Designing a minibinder against glutaredoxin

The target is a fungal glutaredoxin: MAPKGPYKLVTVNTAPERAKRLVGRVVEELKDRYTIEHVANCETEEADQILSTARSLRPGIKTYAIPHGLQVERGPDAVVEHLLEKVPQLLES

The binder starts as: MSDKEIDKLFNKMKKLAEKLAKKNLSFNELAKILKEKLKKILGEEYKRNKRKYRMVAFAFALAIMMKEIPYKNVRKFMKRILQ

Every structure and binding outcome here is a computational prediction, and none has been measured.

Would you expect N28→S + F58→Y + N73→E to loosen this binder's hold on the target? Prediction: no, the hold is about the same. S28 in helix 2 and Y58 in helix 4 gain hydrogen bonds to target E43 and E46, respectively, while helix 5 loses N73's bond to the backbone of target L57. Gains and losses may cancel, and the start remains the working design.

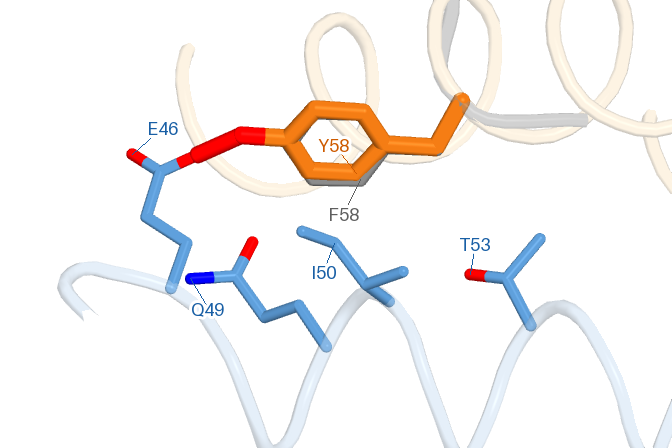
F58→Y beside target E46, Q49, I50 and T53, with the old side chain gray, the new one orange and target residues blue. These views use one predicted model apiece and draw its polar contacts as dashes; some don't hold up in repeat predictions, and the text doesn't count them.

Does binding get worse or better with L62→Y + E68→Y + V74→L? Prediction: worse, most likely. Before, L62 in helix 4 rests on target T53, A54 and L57, loop residue E68 meets target K8 and R58, and V74 in helix 5 grazes target L57. The variant cannot be placed reliably, so no contacts explain the decline. It is dropped.

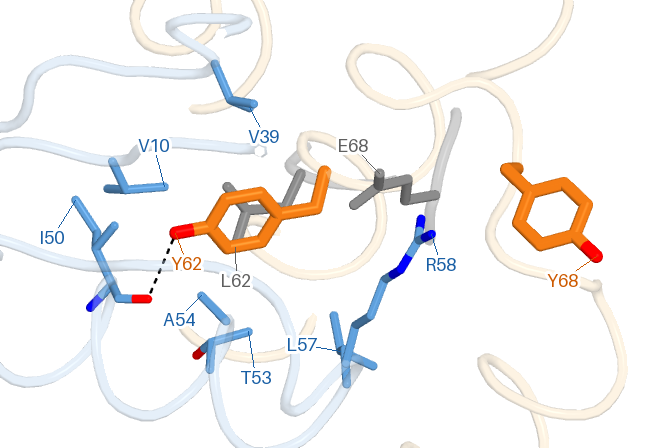
L62→Y and E68→Y, with target V10, V39, I50, T53, A54, L57 and R58.

Is the interaction likely to be reinforced by L62→F + E68→D + F77→L? Prediction: yes, likely reinforced. F62 gives up target T53 but reaches V10 and I50, suggesting that a large nonpolar ring suits this hydrophobic patch. D68 forms a salt bridge with target K8, though near the like-charged E37, and L77 in helix 5 keeps only target L57. The mutations share the credit and enter the working design together.

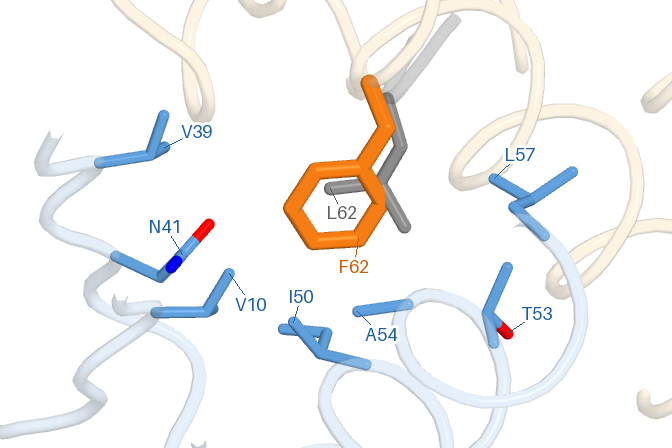
L62→F, with target V10, V39, N41, I50, T53, A54 and L57.

Would M55→R + A59→R + L77→E disrupt binding? Prediction: yes, severely. In helix 4, R55 meets target Q49 and R59 hydrogen-bonds to target T53. But R59 also brings charge against target L57, where alanine sat, while E77 loses leucine's packing there. Surrounding that greasy side chain with charges is probably costly. The working design stands.

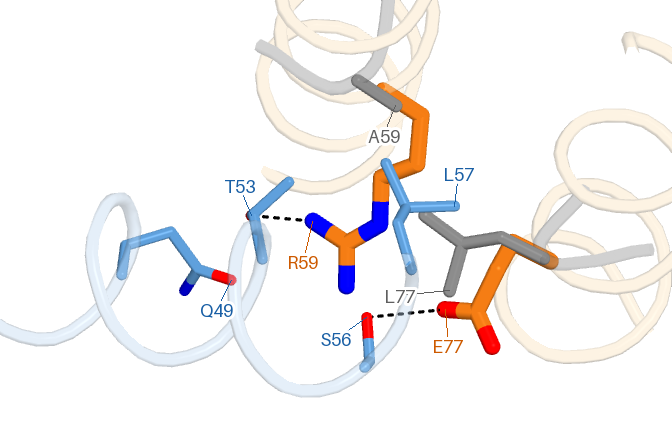
A59→R and L77→E, with target Q49, T53, S56 and L57.

If you tried M65→S, what would you anticipate for binding? Prediction: essentially no change. Methionine in helix 4 leans on target V39, which serine hardly reaches, so that contact seems to matter little. M65 stays.

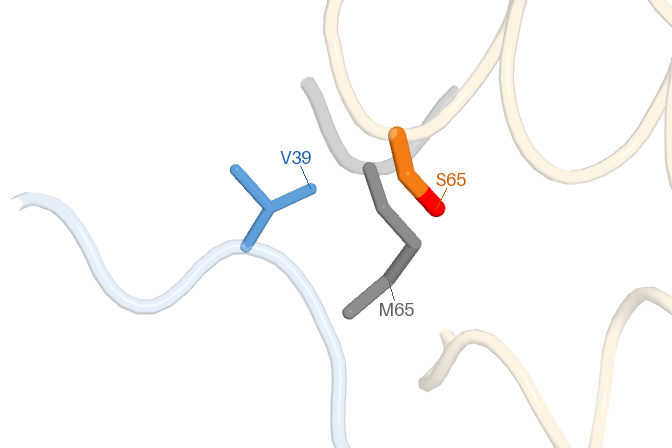
M65→S, with target V39.

Would you expect N28→M + F58→R + N73→L to loosen the hold? Prediction: yes, it loosens. M28 settles against target C42, but L73 loses the bond to target L57's backbone. R58 in the binder pairs with target E46 and hydrogen-bonds to Q49, yet leaves T53, and binder K35 loses its own bridge to E46. The new charge pair may merely replace an old one while costing an aromatic ring. Nothing carries forward.

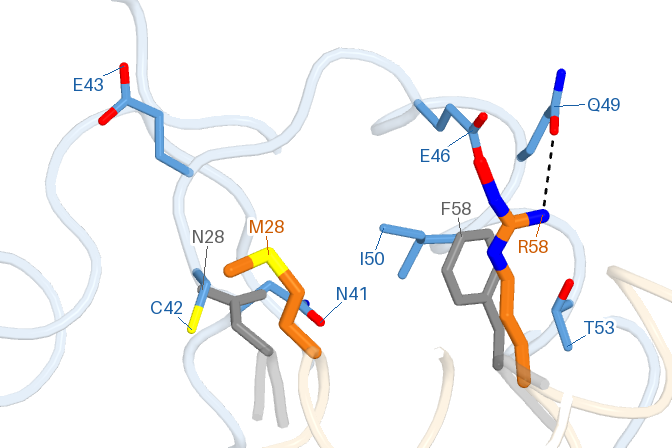
F58→R and N28→M, with target N41, C42, E43, E46, Q49, I50 and T53.

Is binding worse or better with F27→Y + R51→Q + F58→E? Prediction: much worse, most likely. In helix 2, Y27 shifts from target V39, N41 and I50 to A40 and C42, while Q51 in helix 4 hydrogen-bonds to target Q49. E58 keeps only target I50 and puts an acid where the ring met target E46. Repulsion and lost packing are plausible causes, and the set is discarded.

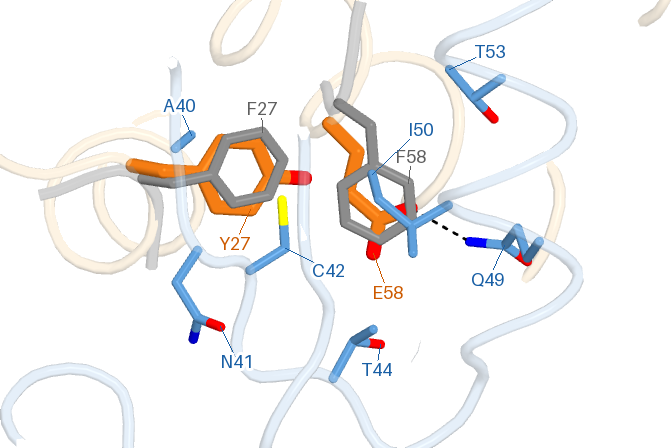
F27→Y and F58→E, with target A40, N41, C42, T44, Q49, I50 and T53.

Is the interaction likely to be reinforced by N28→M + M66→I + D68→Q? Prediction: no, likely left as is. M28 again meets target C42, and I66 in helix 4 exchanges target K8 and V39 for E37. Q68 trades the salt bridge for contact with target P6 and a backbone hydrogen bond to R58. These look like even exchanges, and the working design is unchanged.

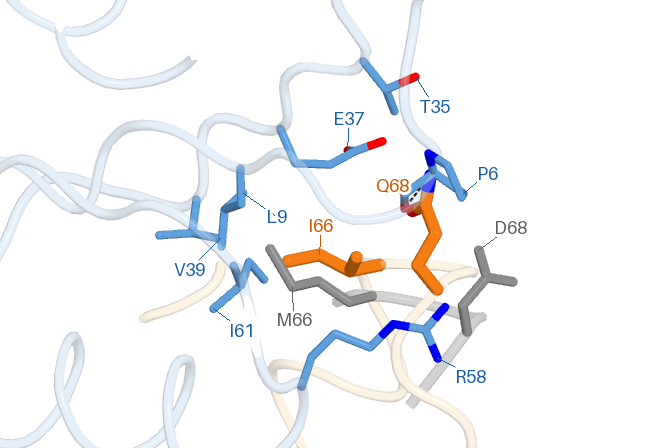
M66→I and D68→Q, with target P6, L9, T35, E37, V39, R58 and I61.

Would M66→N disrupt binding? Prediction: yes, binding is weakened. The short, polar asparagine only brushes target K8 and V39, where methionine fits closely, and binder M65 also slips off V39. Position 66 appears to need more nonpolar bulk, so methionine stays.

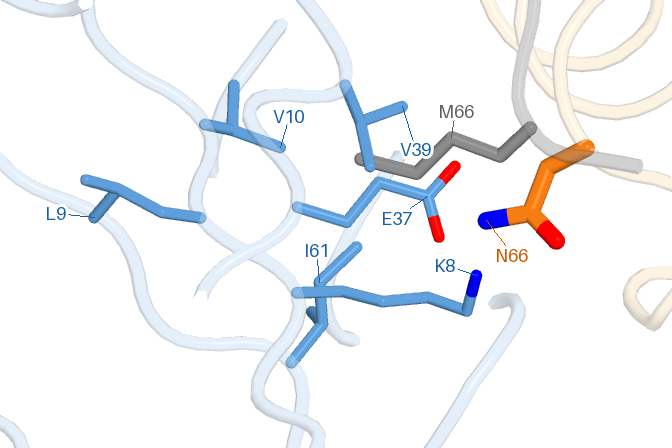
M66→N, with target K8, L9, V10, E37, V39 and I61.

What would you anticipate from R51→T + F62→Q + M66→W? Prediction: a decline. T51, like arginine, only skims target Q49, and W66 moves to target V10 and H38. Q62 retains L57 but abandons V10, I50 and A54 on the target. A polar amide in that hydrophobic patch is a likely culprit, though it is not tested alone. The variant is set aside.

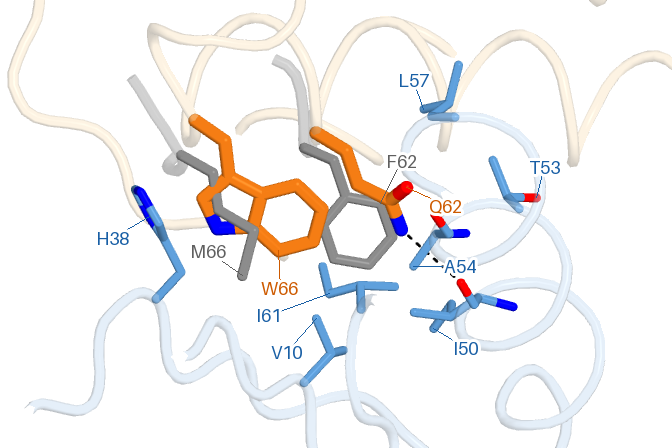
M66→W and F62→Q, with target V10, H38, I50, T53, A54, L57 and I61.

Would you expect A59→L to loosen the hold? Prediction: no, it tightens it. Alanine touches only target L57, whereas leucine spans T53 too, apparently filling spare room without burying a charge. Nearby, binder F62 gains target T53 and M66 shifts from target V39 to A54, though D68 loses its bridge to target K8. L59 joins the working design.

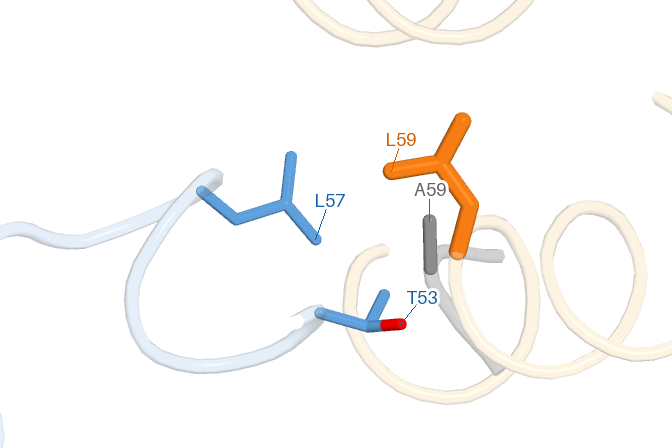
A59→L, with target T53 and L57.

Does binding get worse or better with F27→W + K35→R + F58→Y? Prediction: better, most likely. W27 covers the same target residues that phenylalanine now does, A40, C42 and I50. R35 moves helix 2's salt bridge from target E46 to E43, and binder R54 gains one with target E45. Y58 hydrogen-bonds to target E46 while staying on I50 and T53, which suits a site where acidic and nonpolar surfaces meet. Yet Y58 also appeared in the neutral first round, so it cannot claim the gain alone. All three are carried forward.

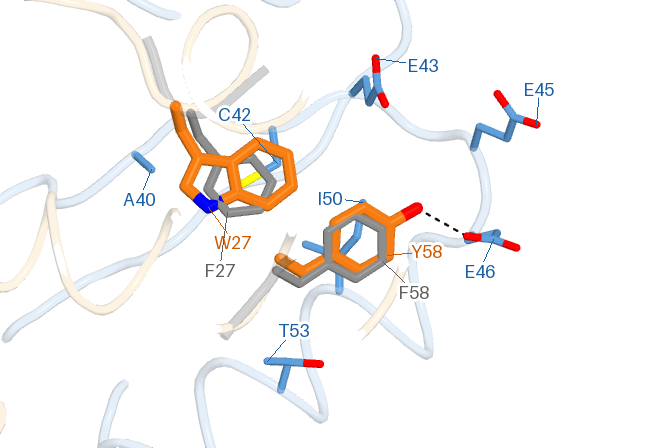
F58→Y and F27→W, with target A40, C42, E43, E45, E46, I50 and T53.

Is the interaction likely to be reinforced by W27→F + F62→L + M66→L? Prediction: no, likely undermined. F27 loses target A40 and I50, L62 loses target V10 and C42, and binder R35's bridge breaks. L66 finds target L57 and a backbone hydrogen bond to R58, seemingly too little to offset the smaller side chains at 27 and 62. The working design stands.

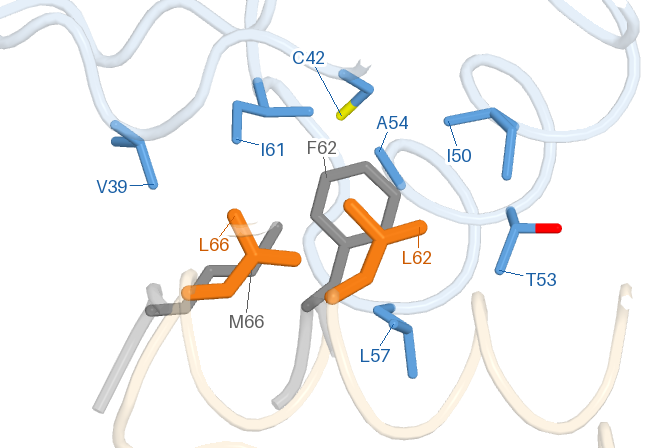
F62→L and M66→L, with target V39, C42, I50, T53, A54, L57 and I61.

Would M66→Y disrupt binding? Prediction: no, binding looks undisturbed. Methionine now lies against target A54 and R58. Tyrosine reaches V39, L57, R58 and I61 and hydrogen-bonds to A54's backbone. The contacts do not explain why this wider reach brings no gain. M66 is retained.

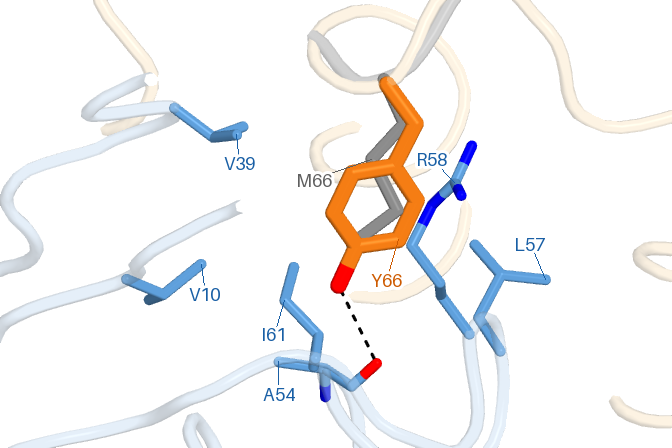
M66→Y, with target V10, V39, A54, L57, R58 and I61.

If you tried R51→Y + L59→N + F62→I, what would you anticipate? Prediction: a steep decline. Y51 and N59 add hydrogen bonds to target Q49 and T53, respectively, but N59 sets a polar group against target L57. I62 holds only target A54 and L57, losing the ring's reach to V10, C42, I50 and T53. The new bonds probably cannot repay the lost hydrophobic fit, and none of these mutations is kept.

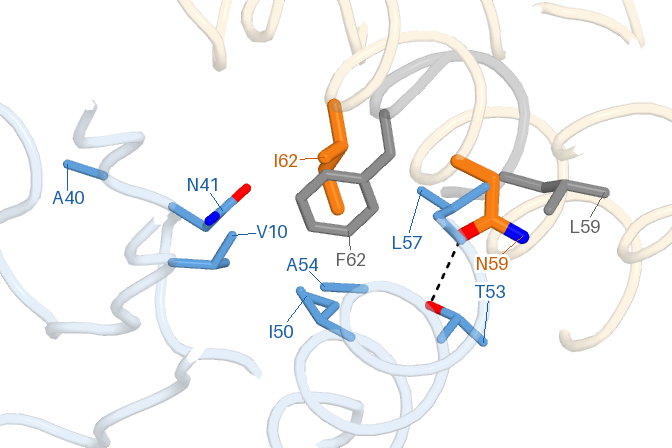
F62→I and L59→N, with target V10, A40, N41, I50, T53, A54 and L57.

Would you expect N28→K + F62→L + D68→E to loosen the hold? Prediction: yes, it loosens. K28 pairs with target E43, but N28's hydrogen bonding to the target backbone goes, as does binder R35's bridge. E68 loses the salt bridge that D68 now makes with target R58. L62 misses target C42 and I50, again suggesting that leucine underfills the site, though the blame may be shared. The variant is dropped.

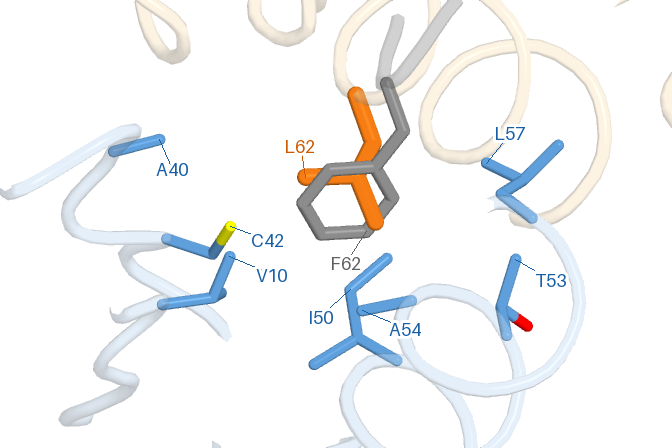
F62→L, with target V10, A40, C42, I50, T53, A54 and L57.

The best design overall comes from round 12 and carries F27→W + K35→R + F58→Y + A59→L + L62→F + E68→D + F77→L. It has a confidently modelled interface and is predicted to bind far better than the start.

Its sequence is: MSDKEIDKLFNKMKKLAEKLAKKNLSWNELAKILREKLKKILGEEYKRNKRKYRMVAYLFAFAIMMKDIPYKNVRKLMKRILQ

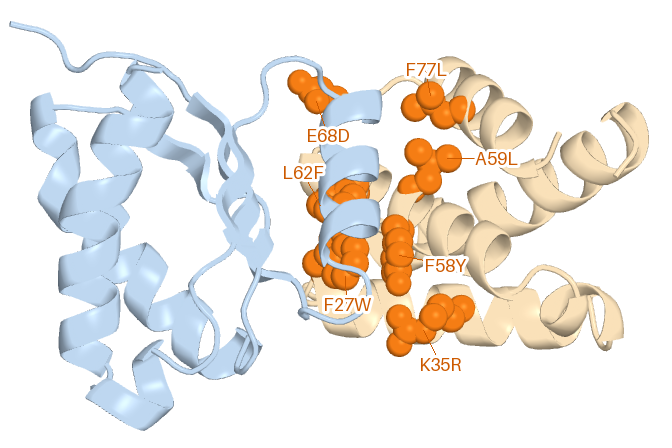
The final complex, with the target pale blue, the binder pale orange and side chains that differ from the start as orange spheres.

So what does this target want? The predictions favor a well-filled hydrophobic center: phenylalanine at binder position 62 against target V10, C42, I50, T53 and A54, and leucine at 59 against target T53 and L57, the only gain traced to a single mutation. They favor aromatic rings at 27 and 58 over target I50, with the binder's Y58, R35 and R54 meeting the acidic edge of target E43, E45 and E46. Position 66 seems to need some nonpolar bulk, whereas 65 tolerates serine.

The predictions disfavor asparagine at 66 and, judging from combined mutations, charge at 58, polar or charged side chains at 59, and replacing the phenylalanine at 62. In these models, an extra hydrogen bond or salt bridge seldom makes up for lost packing at the center.